The target is dihydrofolate reductase from a Poribacteria bacterium.

Target sequence: MISMICAVANNGIIGNKNQLPWPHLPSDMKWFSKQTKGNVVVMGRKTWDSLGLVKPLPNRVNVVVSRQAQITSANAVITDNVNQRILDLQQEYPTRDVFIIGGAQLYQSTMPITKRFYITRIYSDYPGDTYLDIEVLLEDTKMLRQKAIEASEKHPKHAFQIFQRVT

Starting binder, the first template: MTLKDLMEAGMTKDEFADLYFFYQRYNGPKELTEENISTIFEGIFKMFLEVQEFVNSPEFRDFDDFDDFDN

Backbone model:
């Protein structure tokens, strides 16, 4: 199944100057690890570069979308026909899910093929320069589950939500 | 602080990879150098402790069971 995983503020911000604008959310890191481990992760080149010395993410099949065909340590590189090549990963890895892990351009371009949406809602407004129109993304979906984490001194209220595209 | 220090504190390689990825998402990407590696790894250790606090909380028990769709 083609899935995406993303955290988004109330005002639709997912990033500011290549950084997350909200405080560290330990729960969100555990959520990311739990959902992606053992699966395929598909990312743009900026996201790949941000892994730094920990390329590739361990225990995951790392696929990079880039015009450069040769990327050291990536398990695969998609240089063209991106959505069809992502769909083809389901046949290559029939027991694994495929997770789009960012960035914003990749989330938007793969939206037509994405079936399940793993969303961390951060219930506050944050300043930023990277935006995802989550209401449009989820237009033809139903929520399967939600779990909220209450605000504390260290973090805002947030929730983990799973949406399924209605076919 | 060194990678050995992090592993002796109980961090796995998988946890280090995820923590390093998220550290850079929160702080912006920086190339590792001899001058900054200890400071970066201390930041990663702080995040590790915050994750351990969450994992040991009552909220984590409910969280860990939340998405078991694959029954």

All structures and effects on binding are computed estimates, untested by experiment.

## Design 1

Q: What happens when the binder changes Gln24 to Ile, Glu53 to Tyr, Phe54 to His and Phe63 to Gln?

A: Predicted binding is far weaker. Gln63, in helix 4, gives up the ring's packing against target Lys30, Trp31 and Phe160, and His54 reaches only target Pro26. A hydrogen bond to target Ser50 and a salt bridge to target Lys154 also disappear, so no single change can be blamed.

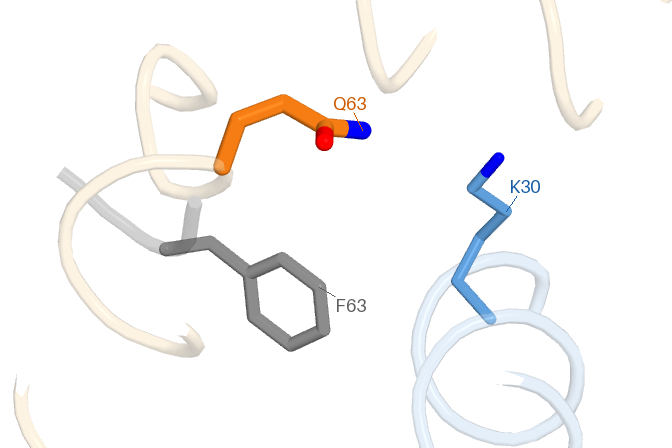
Phe63 to Gln near target Lys30, with the old binder overlaid on the new pose (old side chain gray, new orange, target blue). Throughout, dashed lines are the polar contacts of just the one model drawn; the text goes by what most predictions agree on, which may be fewer bonds.

## Design 2

Q: How does Phe21 to Ile, in binder helix 2, fare?

A: It underperforms in silico. The ring lies against target Phe32, Thr47 and Leu51, whereas Ile meets target Val54 and Leu57. The shorter, branched side chain probably cannot fill the same space.

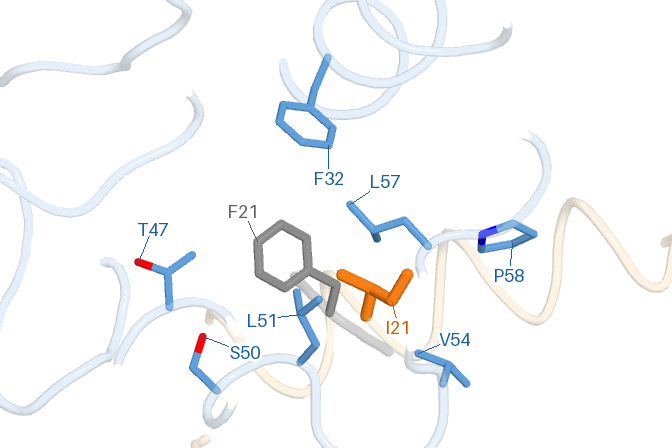
Phe21 to Ile among target Phe32, Thr47, Leu51, Val54 and Leu57.

## Design 3

Q: What about Glu53 to Tyr with Phe66 to Asp, in binder helices 3 and 4?

A: Predicted binding is about unchanged, and the template stays. Tyr53 loses the salt bridge to target Lys154. Asp66 trades broad packing around target Trp31 and Phe160 for salt bridges to target Lys34 and Arg145, which may offset the losses.

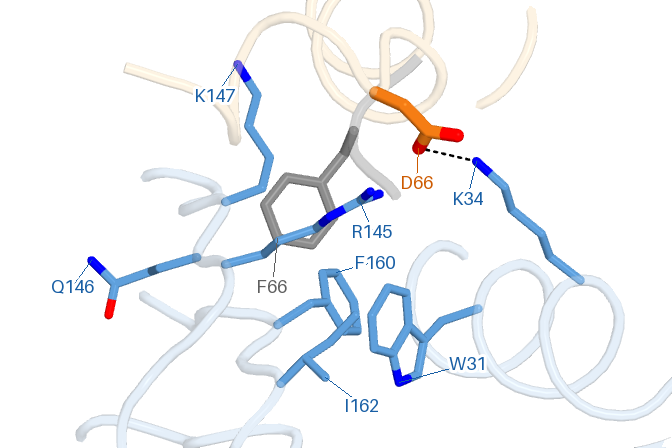
Phe66 to Asp with target Trp31, Lys34, Arg145 and Phe160.

## Design 4

Q: What does Gln24 to Phe do in binder helix 2?

A: It performs much like the template in silico and is not kept. The hydrogen bond to the backbone of target Ser50 goes, and the ring only grazes target Asn18 and Ser50, suggesting that this bond is dispensable.

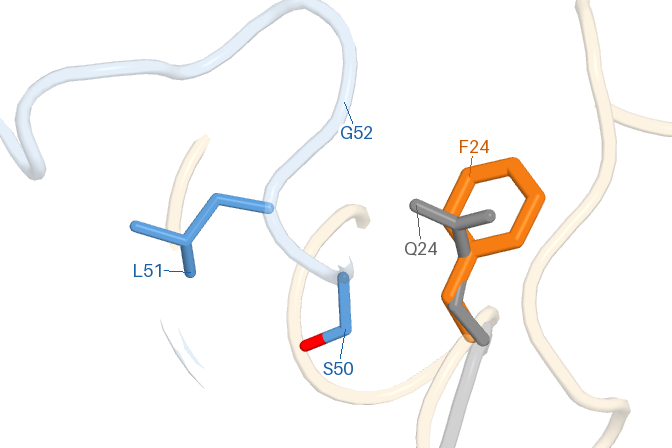
Gln24 to Phe beside target Ser50, Leu51 and Gly52.

## Design 5

Q: And Val55 to Trp, in binder helix 3?

A: Predicted binding is reduced. Either side chain rests on target Lys30, but binder Phe63 now loses its contact with that lysine. The bulky indole may crowd its neighbor without adding a new partner.

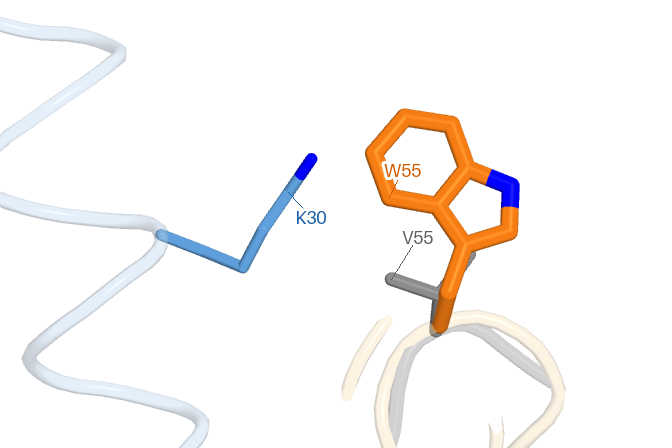
Val55 to Trp beside target Lys30.

## Design 6

Q: What follows from Val51 to Pro in the same helix?

A: This is predicted to destabilize the complex severely. Val51 sits against target Pro26, Met29 and Lys30, while the variant cannot be placed reliably on the target. Proline lacks the amide hydrogen needed for helical hydrogen bonding and plausibly distorts helix 3.

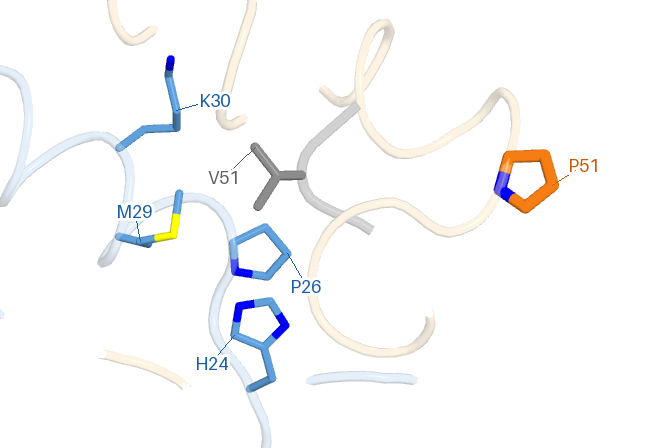
Val51 to Pro, overlaid on the earlier pose, with target His24, Pro26, Met29 and Lys30.

## Design 7

Q: How does Pro29 to Ala, in a binder loop, fare?

A: It outperforms the template in silico and replaces it. Pro29 hardly reaches target Asn18, whereas Ala settles against target Ser50. Binder Tyr26 gains a hydrogen bond to the backbone of target Pro23 and, along with binder Met47, meets target Met29, though some other packing is lost. A more flexible loop may permit this adjustment.

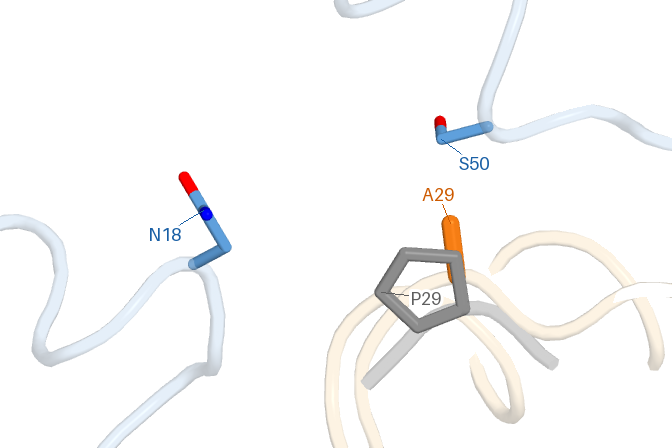
Pro29 to Ala near target Asn18 and Ser50.

## Design 8

Q: What if this template takes Tyr20 to Phe, Arg25 to Trp, Tyr26 to His and Asp68 to Trp?

A: Predicted binding is weaker. Trp25 adds contact with target Phe32, and Trp68 covers the patch around target Trp31. His26, however, loses target Pro23, Leu25 and Met29. That loss may outweigh the added packing, but the changes are not separated.

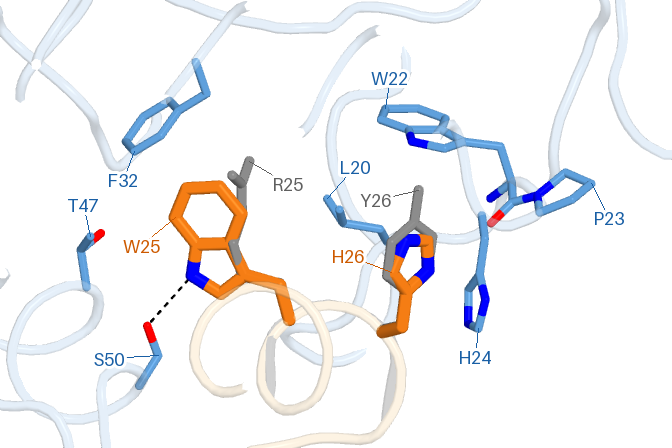
Tyr26 to His and Arg25 to Trp with target Leu20, Trp22, Pro23, His24 and Phe32.

## Design 9

Q: What does Phe21 to Trp do for the binder?

A: Predicted binding is essentially unchanged, so Phe stays. Trp preserves the ring's contacts, adds target Leu57 and Ile101, and hydrogen-bonds to target Ser50, while binder Tyr20, Ala29 and Asp67 lose some packing. The site seems to accept a larger aromatic without rewarding it.

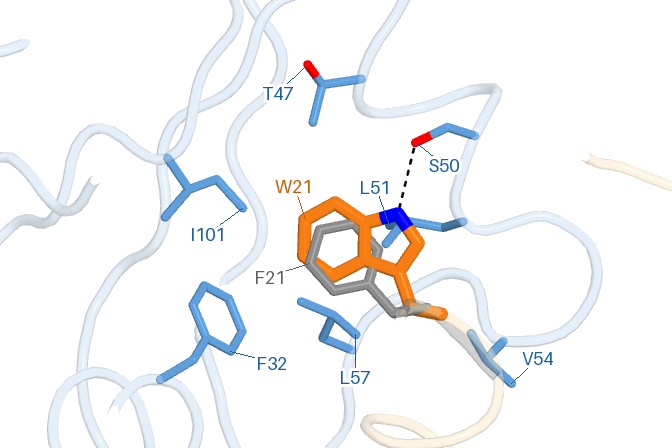
Phe21 to Trp among target Phe32, Ser50, Leu57 and Ile101.

## Design 10

Q: How does the binder respond to Asp14 to Arg, Glu50 to Gln, Asp64 to Phe and Phe69 to Ile?

A: It underperforms by a wide margin in silico. Arg14 loses the hydrogen bond to target Asn59 and brings positive charge near target Lys37, and Phe64 cannot keep the salt bridge to target Lys34. Gln50 and Ile69 retain similar contacts, so poorer charge matching is a plausible cause.

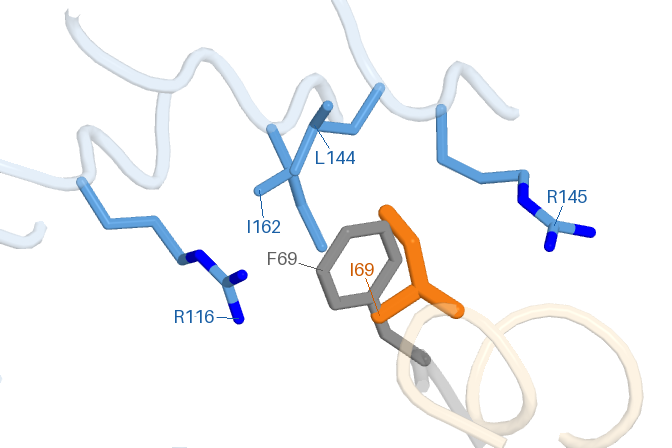
Phe69 to Ile near target Leu144, Arg145 and Ile162.

## Design 11

Q: What about Phe16 to Leu, in binder helix 2?

A: The change is predicted to destabilize the complex. Phe touches target Val54, but Leu finds no lasting partner, perhaps for lack of reach. Binder Tyr26 and Met47 also lose contact with target Met29 as packing shifts elsewhere.

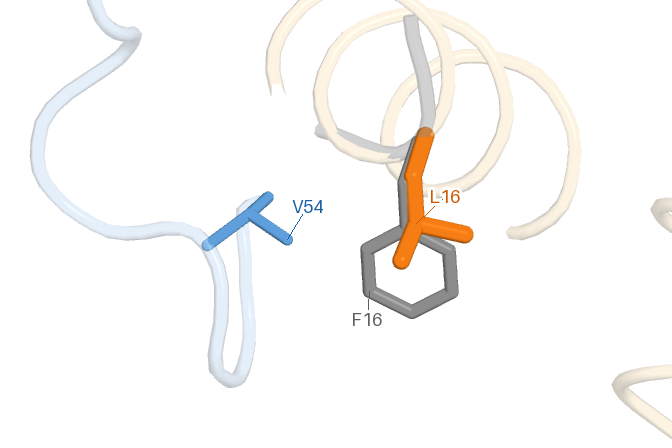
Phe16 to Leu beside target Val54.

## Design 12

Q: What comes of changing binder Phe22 to Tyr, Tyr26 to Ile, Asn27 to Glu and Glu53 to Lys?

A: Predicted binding is greatly reduced. Ile26 loses much of tyrosine's hold on the target loop from Trp22 to Leu25, Tyr22 leaves target Phe32, and Lys53 cannot pair with target Lys154. Position 27 stays peripheral. Several of these losses may contribute.

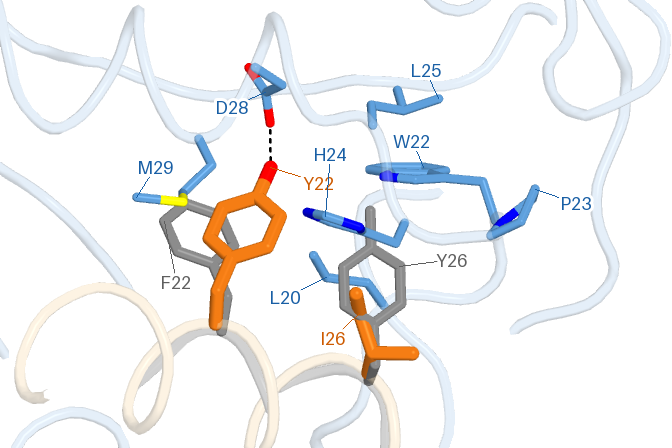
Tyr26 to Ile and Phe22 to Tyr with target Trp22, Pro23, Leu25, Asp28 and Met29.

## Design 13

Q: And Asp18 to Ile with Arg61 to Lys, in binder helices 2 and 4?

A: Predicted binding is stronger, and both enter the template. Asp18 makes a hydrogen bond to target Ser33 and a salt bridge to target Arg60. Ile instead packs against both and against target Phe32, while binder Asp14 takes over the bridge. Position 61 has no stable contact either way, so the new packing is a plausible explanation, though neither change is tested alone.

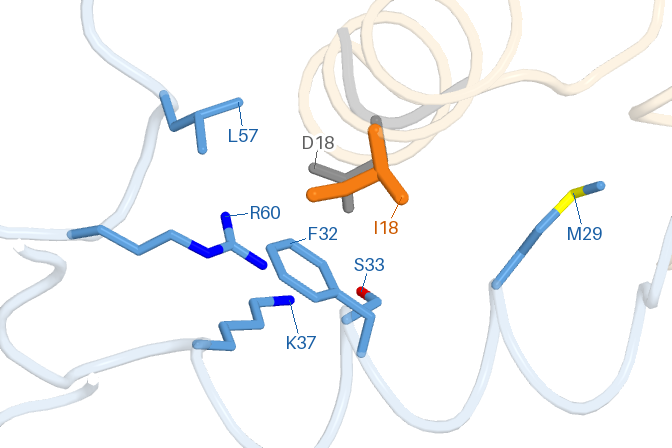
Asp18 to Ile among target Phe32, Ser33 and Arg60.

## Design 14

Q: What does Gln24 to Asn do to this template?

A: It leaves predicted binding about the same and is not adopted. The shorter amide still hydrogen-bonds to the backbone of target Ser50, apparently doing the same job.

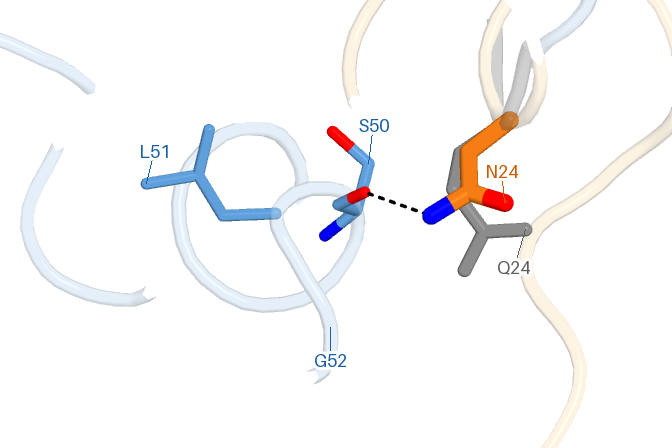
Gln24 to Asn beside target Ser50, Leu51 and Gly52.

## Design 15

Q: How do Arg25 to Leu, in binder helix 2, and Leu32 to Ala, in a binder loop, fare?

A: The design is roughly level in silico, so the template stands. Position 25 keeps its packing and its backbone-to-backbone hydrogen bond with target Leu20, a bond that needs no particular side chain. Ala32 still reaches target Leu53.

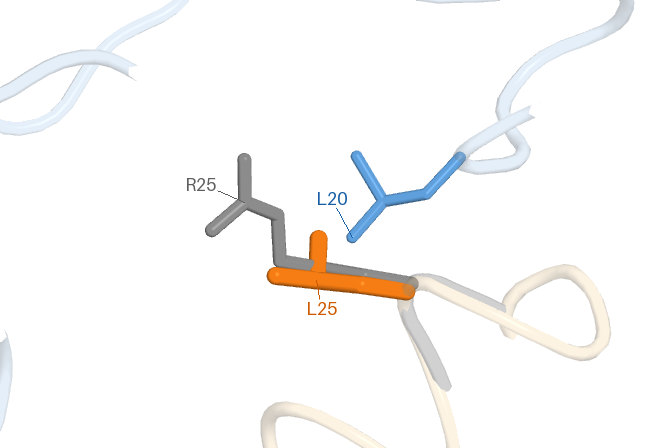
Arg25 to Leu beside target Leu20.

## Design 16

Q: What follows from Phe60 to Ser, in binder helix 4?

A: Predicted binding hardly moves, and the change is dropped. The ring's contact with target Lys30 disappears, while binder Glu59 picks up target Ile149 amid other shifts. The ring appears to contribute little overall.

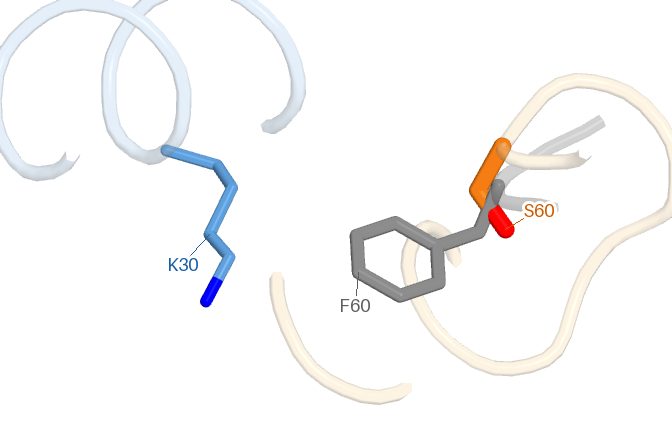
Phe60 to Ser near target Lys30.

## Design 17

Q: What if the binder takes Phe16 to Lys, Arg25 to Met, Leu32 to Val and Phe69 to Asp?

A: It underperforms in silico. Lys16 abandons target Leu53 and Val54, and Asp69 exchanges packing for a salt bridge to target Arg145. Met25 and Val32 preserve their contacts. The result echoes Phe16 to Leu, though position 69 may share responsibility.

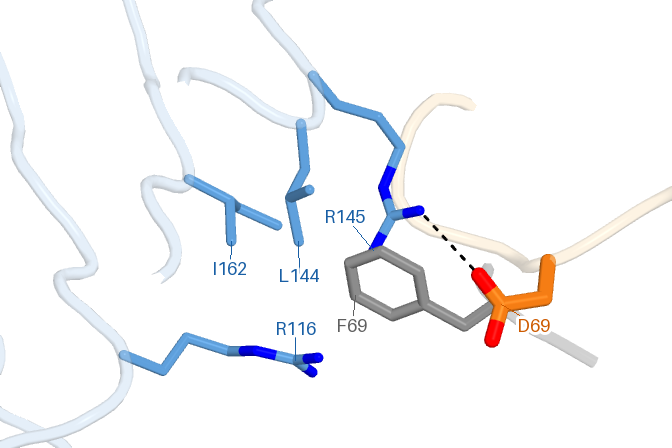
Phe69 to Asp near target Leu144, Arg145 and Ile162.

## Design 18

Q: What comes of changing binder Gln24 to Asn, Arg25 to Leu, Asp67 to Ala and Asp68 to Ser?

A: The combination is predicted to stabilize the complex and is kept. Positions 24 and 25 hold their contacts. In helix 4, Ala67 loses the salt bridge to target Lys34 but stays on target Trp31 and bonds to target Gln35 through its own backbone. Position 68 switches its hydrogen bonding from target Arg145 to target Lys34. These contacts do not clearly explain the gain, and no single change can take credit.

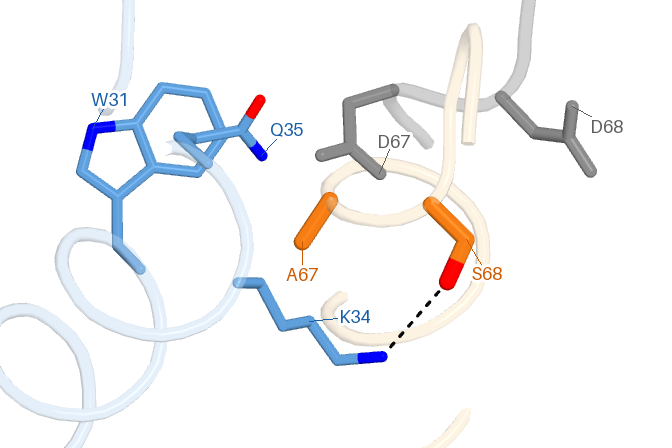
Asp67 to Ala and Asp68 to Ser with target Trp31, Lys34 and Gln35, the old binder overlaid on the new pose.

## What the predictions favor

Design 18 is the best overall, with far stronger predicted binding than the start. It carries Asp18 to Ile, Gln24 to Asn, Arg25 to Leu, Pro29 to Ala, Arg61 to Lys, Asp67 to Ala and Asp68 to Ser.

Final sequence: MTLKDLMEAGMTKDEFAILYFFYNLYNGAKELTEENISTIFEGIFKMFLEVQEFVNSPEFKDFDDFASFDN

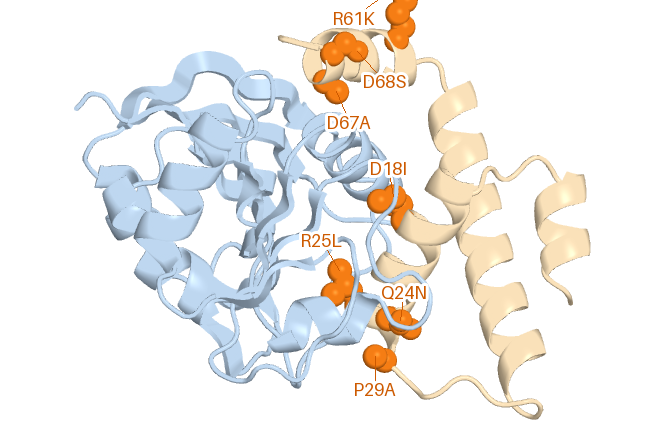
The final complex, with the target pale blue, the binder pale orange and changed side chains as orange spheres.

The predictions favor a hydrophobic face on binder helix 2, with Phe16 against target Val54 and an aromatic at 21 against target Phe32. They also prefer Ala to Pro at binder loop position 29, and compact Val55 in helix 3. Evidence from combined changes is less certain, but supports binder Ile18, Phe22, Tyr26, Phe54 and Phe63 for packing, and acidic residues at 14 and 64 facing target Arg60 and Lys34. Binder positions 24, 25, 32 and 60 tolerate variety.

The models argue against proline at binder position 51, Trp at 55 and replacing the rings at 16 or 21 with aliphatic side chains. Positive charge near target Lys37 is probably unfavorable too, and extra contacts from a larger side chain do not by themselves improve predicted binding.